The target was the putative mRNA interferase YoeB: MSQKTKLQNKKAATENAQVSFTTIGWEDFEHWRASDTKIHAEICRLIGECMRTPFEGLGKPEPLKGDLSGYWSRRITKEHRFVYYFSAGMLTVIACRYHY

The starting design was an 88-residue minibinder: EKLEAEEVSEEEFRKAVRDNPDVNVIMLLEKSGDRYAVLVDKEGVPVYAAYISKDNKMHFVKLKAKKKIDNKELFEQVIEIFEKIAAQ

Computed backbone of the complex, before any changes:
């Protein structure tokens, strides 16, 4: 591997979004990748939107209450929500299937 | 220094996620749509990685790490691992 390629790989790693998933969030995300590419693509779009503007924008973001206080929800479809946590520049996907 | 890896099946990767409630997945999402995912255990040690292209071509590896690796260094090495696999 050339020096230029290694430098480009390092630059790419620092310029791209890193996102954490709970086990449930990851299982939901992979479910959609295997079963419905349009829903999966919308979730990827929401991830990018959250990294740019965590509490405004696409999907009508709203804070959750009660035992879910601190989490946020964005709409994927009528039946499905993107539930996430964002703090200190870190996005964590809690769940992205079903409606809570 | 160099992270060793062994290519494994998608089934093995999915089982590792499903059977281990204390693990987390950290994903690097490139602007191209390519994705690199690393499964870390409860101590932060990387145990598996996945590459998923924008066209859903996939490769999975088991990682032979002994301790936590800084995320920037981790993803640099993971990208290099999958580039070597794709070059074969």
């Amino acid at each position: 591997m050339s020096q230029k390629t290694k430098l480009q790989n390092k630059k790419a790693a620092t310029e791209n979004a890193q996102v954490s998933f709970t086990t449930i969030g990851w299982e939901d995300f992979e479910h959609w990748r295997a079963s419905d590419t349009k829903i999966h693509a919308e979730i990827c779009r929401l991830i990018g939107e959250c990294m740019r503007t965590p509490f405004e924008g696409l999907g009508k973001p709203e804070p959750l209450k009660g035992d879910l206080s601190g989490y946020w929800s964005r709409r994927i479809t009528k039946e499905h929500r993107f539930v996430y946590y964002f703090s200190a520049g870190m996005l964590t996907v809690i769940a992205c299937r079903y409606h809570y | 220094e160099k992270l060793e890896a062994e290519e494994v099946s998608e089934e093995e990767f999915r089982k590792a996620v499903r059977d281990n409630p204390d693990v987390n997945v950290i994903m690097l999402l490139e602007k191209s749509g390519d994705r690199y995912a690393v499964l870390v255990d409860k101590e932060g040690v990387p145990v598996y990685a996945a590459y998923i292209s924008k066209d859903n071509k996939m490769h999975f590896v088991k990682l032979k790490a002994k301790k936590k690796i800084d995320n920037k260094e981790l993803f640099e090495q993971v990208i290099e691992i999958f580039e070597k696999i794709a070059a074969q």

The site centered on a target strand, Gln18 to Phe21, and the helix bearing Trp26, Phe29, Glu30 and Arg33. The binder's second strand paired with that target strand, with its Val25 and Met27 resting against the target's Trp26. All structures and outcomes here were computed, not measured. Each candidate was made from, and compared with, the best design so far, called the template.

For the Arg14 to Lys variant, the predicted interface bound no differently. Neither side chain made steady contact with the target from this spot in the binder's first helix, and the template stayed.

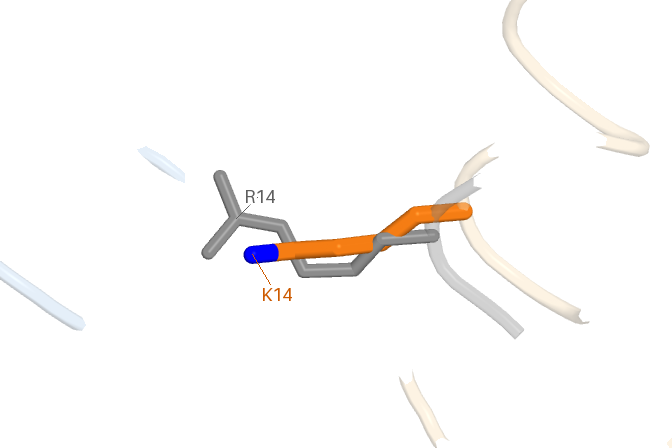
Arg14 to Lys, with the old side chain gray and the new orange; target residues, blue in these close-ups, are too distant to appear. Each close-up shows one of several predicted models, with close polar atoms joined by dashes; the text goes by what most predictions agree on, which may be fewer bonds.

There was reason to expect that Arg14 to Lys together with Asn24 to Leu made binding far stronger. On the binder's second strand, Asn24 had only grazed the target's Phe21 and Thr22, whereas leucine packed against Thr22. The binder's Asn56 also gained a hydrogen bond to the target's Arg33. Since Lys14 alone had been neutral, the leucine's nonpolar contact was the likely cause. Both substitutions entered the template.

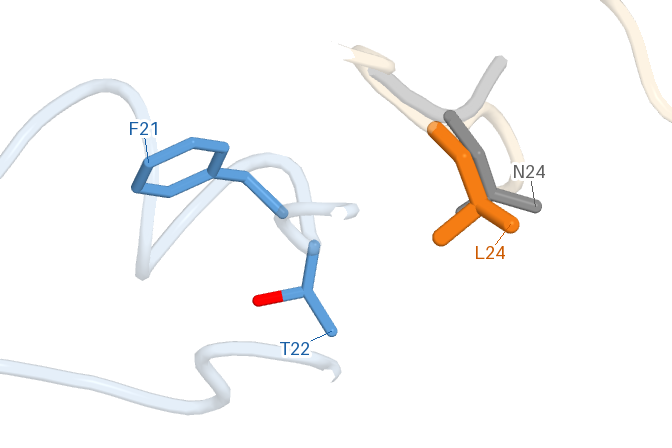
Asn24 to Leu, beside the target's Phe21 and Thr22.

Consider Pro21 to Glu, which tended to worsen modeled binding. This loop proline had brushed the target's Thr23. Glutamate made no steady contact, and the binder's Val17 lost Thr23 too. Proline's rigidity may have held the loop in place, and it was retained.

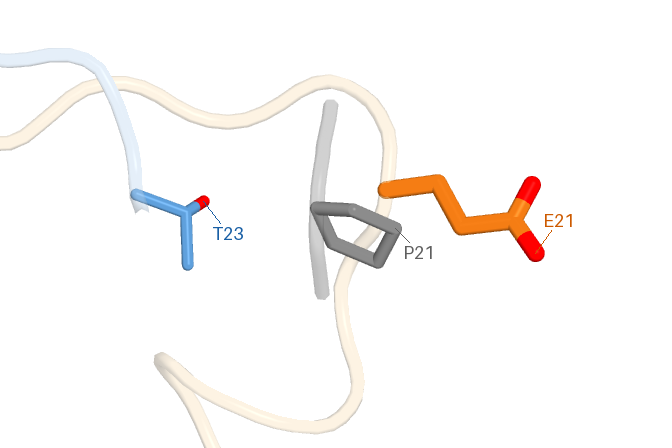
Pro21 to Glu, with the target's Thr23.

In silico, Asn20 to Asp lowered affinity sharply. The loop asparagine had lightly touched the target's Thr23, and with aspartate no reliable pose emerged. So small a contact did not explain the loss, though the added charge may have been unwelcome. Asn20 stayed.

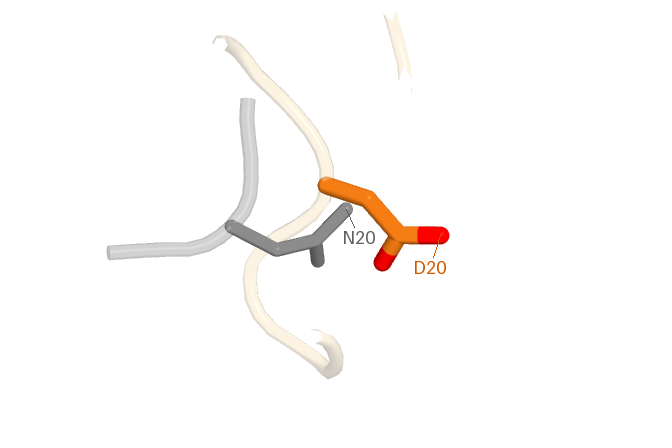
Asn20 to Asp, laid onto the template's pose, with no target residue close enough to draw.

Val25 to Trp was modeled next, and it appeared to impair binding severely. Valine had made a backbone hydrogen bond with the target's Phe21 and packed against Trp26. The candidate had no dependable placement, plausibly because an indole was too bulky to let the strands pair. It was discarded.

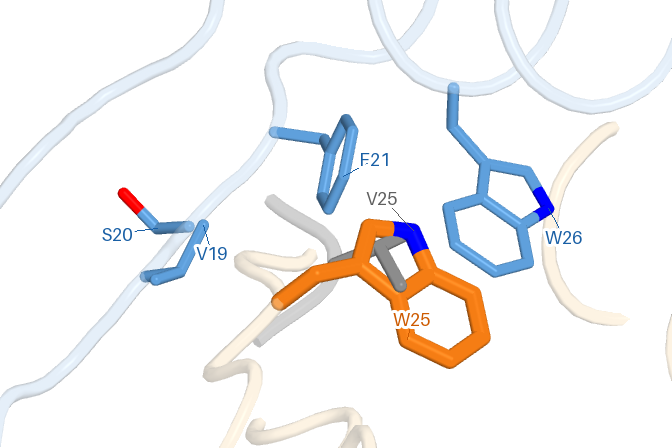
Val25 to Trp, among the target's Val19, Ser20, Phe21 and Trp26.

For the Arg35 to Tyr variant, the computed interface bound better. On the binder's third strand, arginine had sat near the like charge of the target's Arg33. Tyrosine instead packed against the target's Trp26, Phe29 and His40 and hydrogen-bonded to Glu30, while the binder's Glu10 gained a salt bridge to Arg33. Relieving repulsion and filling an aromatic patch probably outweighed a few contacts lost elsewhere. This became the template.

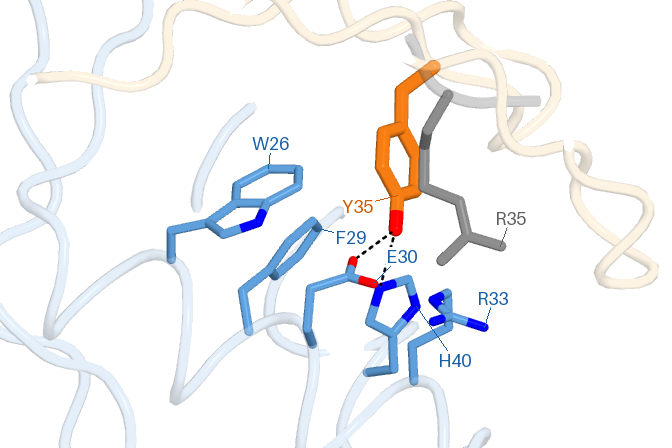
Arg35 to Tyr, with the target's Trp26, Phe29, Glu30, Arg33 and His40.

There was reason to expect that Glu76 to Val made binding neither stronger nor weaker. In the binder's second helix, glutamate had no steady partner, and valine only skimmed the target's Ala13. It was not adopted.

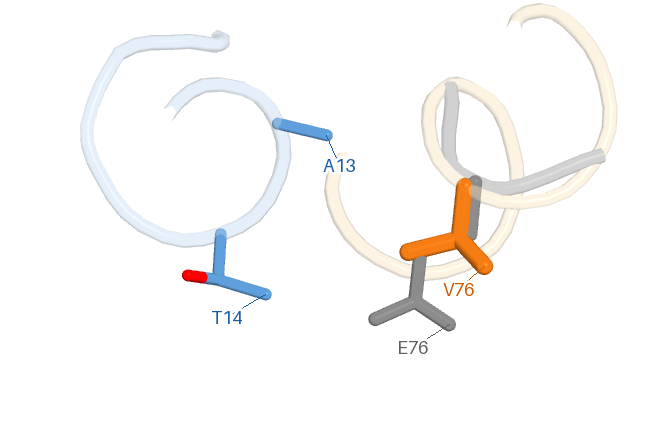
Glu76 to Val, near the target's Ala13 and Thr14.

Consider Leu28 to Ile, which tended to weaken predicted binding. Leucine on the pairing strand had packed against the target's Ala13, and isoleucine met Gln18 instead. With size and hydrophobicity unchanged, side-chain shape seemed to matter. Leu28 remained.

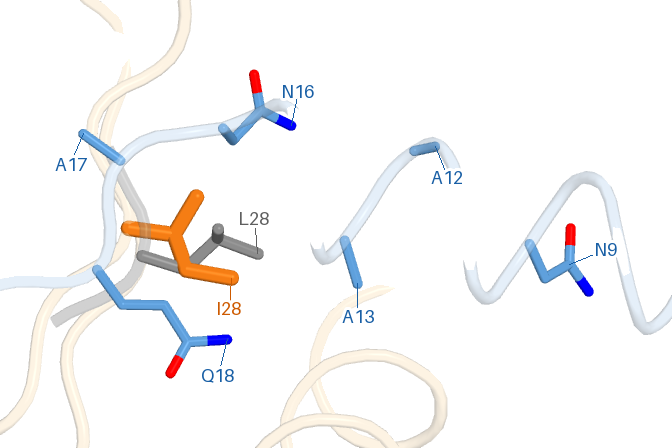
Leu28 to Ile, with the target's Asn9, Ala12, Ala13, Asn16, Ala17 and Gln18.

In silico, Lys31 to Gln did not appreciably alter affinity. Neither loop residue engaged the target consistently, so the charge apparently contributed little. The template was unchanged.

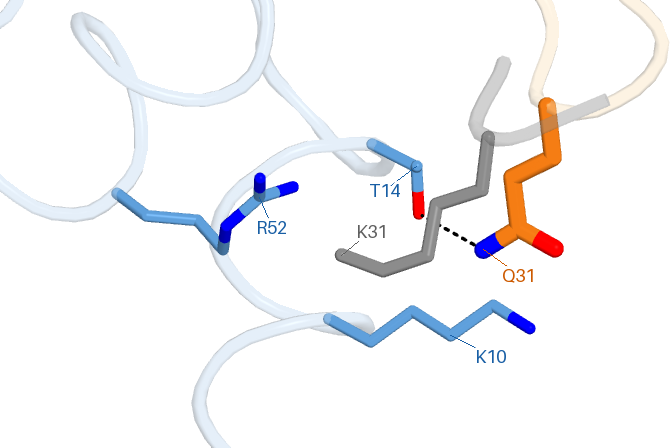
Lys31 to Gln, with the target's Lys10, Thr14 and Arg52.

The model of Leu29 to Glu appeared to impair binding greatly. This strand leucine had packed against the target's Cys44 and Ile47. Glutamate kept Cys44 and made a backbone hydrogen bond to the target's Asn16, but lost Ile47. The binder's Phe13 and Tyr35 also left the target's Trp26, and the salt bridge to Arg33 broke. A carboxylate was probably costly on this nonpolar patch, and Leu29 was kept.

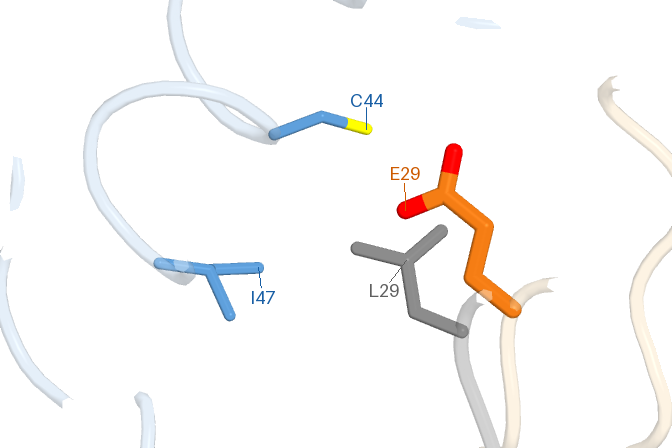
Leu29 to Glu, against the target's Cys44 and Ile47.

For the Val23 to Gly variant, the predicted interface bound better. Both loop residues made only glancing contact with the target's Phe21, Thr22 and Thr23, so local contacts did not explain the gain. Elsewhere, the binder's Ile52 picked up the target's Arg33 and its Asn71 hydrogen-bonded to the target's Gln18, although Tyr35 lost His40. Glycine's backbone freedom may have let the binder settle. It joined the template.

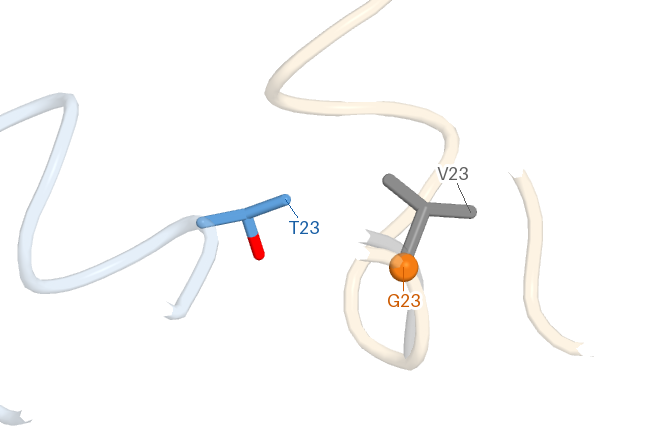
Val23 to Gly, beside the target's Thr23.

There was reason to expect that Glu10 to Arg combined with Met27 to His made binding far weaker. Arg10, in the binder's first helix, turned a salt bridge with the target's Arg33 into a meeting of like charges. Met27 had paired with the backbone of the target's Val19 and packed against Phe21, Trp26 and Phe29, whereas histidine just grazed Ala17. The pose shifted, with the binder's Ile26 taking over the Val19 pairing. Either substitution could have been responsible, and neither was kept.

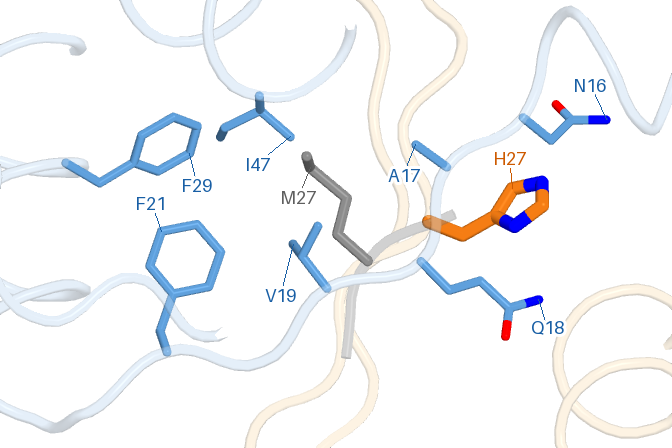
Met27 to His, with target residues including Ala17, Val19, Phe21 and Phe29.

Consider Glu4 to Lys, which tended to leave computed binding alone. Neither residue, near the binder's N-terminus, held a target contact. The binder's Tyr35 and Asn56 gained hydrogen bonds to the target's Arg33 without evident benefit, and the template stood.

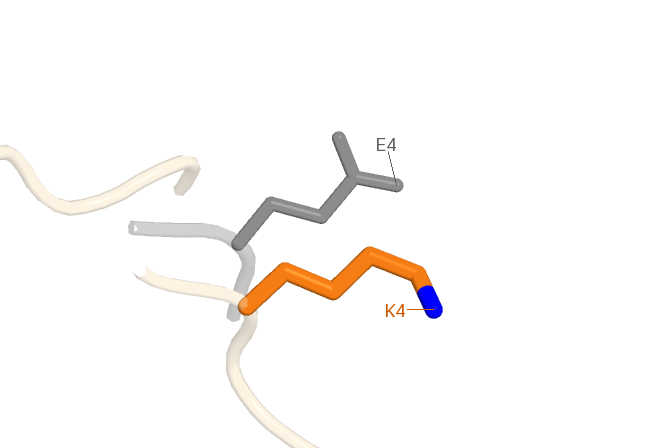
Glu4 to Lys, with no target residue within drawing range.

In silico, Leu28 to Tyr reduced affinity by a wide margin. Leucine had rested against the target's Asn16 in this template. Tyrosine paired with the backbone of the target's Ala17 and packed against Cys44. The strand slipped by one residue, the binder's Leu24 replacing Val25 opposite the target's Phe21, and the salt bridge to Arg33 was lost. As with isoleucine, a different shape seemed to fit poorly, so leucine stayed.

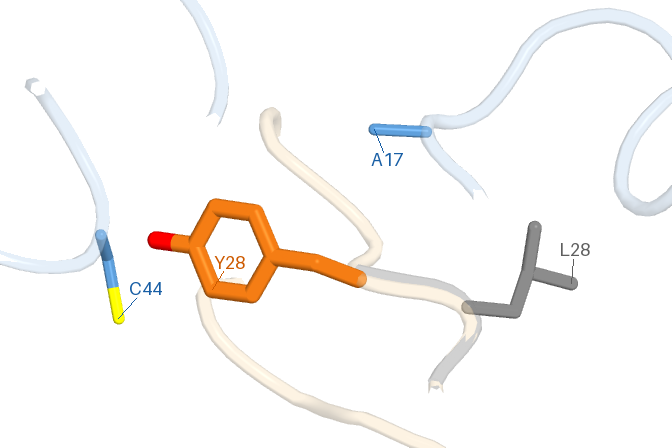
Leu28 to Tyr, with the old binder laid onto the new pose, near the target's Ala17 and Cys44.

Arg18 to Lys, when modeled, appeared to leave binding unaffected. From the binder's first helix, arginine had scarcely reached the target's Glu27, while lysine formed a salt bridge with it. Such a pair may have gained little over hydration, and it was not carried forward.

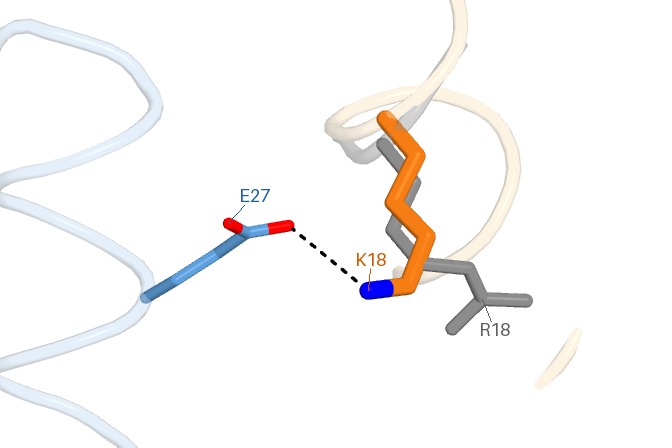
Arg18 to Lys, with the target's Glu27.

For the Asn56 to Trp variant, the modeled interface bound about the same. On the binder's fifth strand, asparagine had brushed the target's Arg33, and tryptophan packed against Arg33, Thr37 and His40. The binder's Ile52 lost Arg33, however, perhaps canceling the gain. The template was retained.

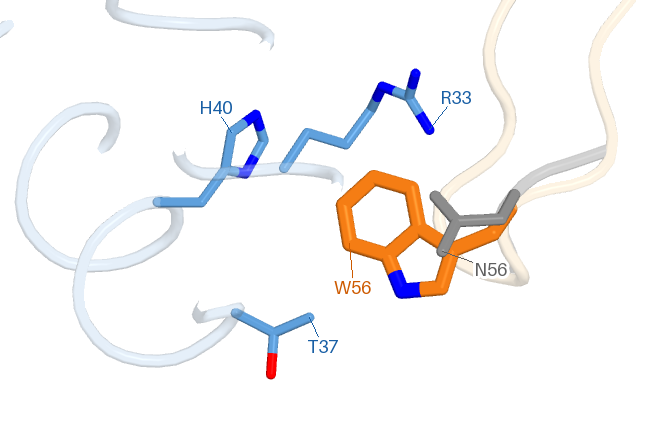
Asn56 to Trp, against the target's Arg33, Thr37 and His40.

The best design carried Arg14 to Lys, Val23 to Gly, Asn24 to Leu and Arg35 to Tyr. It was predicted to bind far better than the start, with a confidently modeled interface: EKLEAEEVSEEEFKKAVRDNPDGLVIMLLEKSGDYYAVLVDKEGVPVYAAYISKDNKMHFVKLKAKKKIDNKELFEQVIEIFEKIAAQ

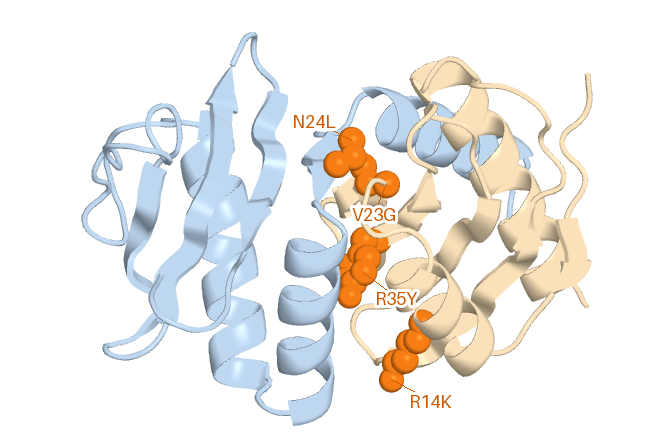
The final complex, target pale blue and binder pale orange, with side chains that differ from the start as orange spheres.

For this target, the predictions favored a binder strand paired in register, with a compact Val25 opposite the target's Phe21 and a flexible, nonpolar Met27 opposite its Val19, both covering its Trp26. Along that binder strand they favored leucine at 24, 28 and 29, and in the preceding loop Asn20, Pro21 and Gly23. Against the target's helix they favored tyrosine at binder position 35, offering a ring to Trp26 and Phe29 and a hydroxyl to Glu30, while the binder's Glu10 and Ile52 met Arg33.

They disfavored acids at binder positions 20, 21 and 29, tryptophan at 25, and isoleucine or tyrosine at 28. Positive charge facing the target's Arg33 also looked worth avoiding, though at binder position 10 it was never tested alone. Substitutions at binder positions 4, 14, 18, 31, 56 and 76 made little predicted difference, even when they added contacts.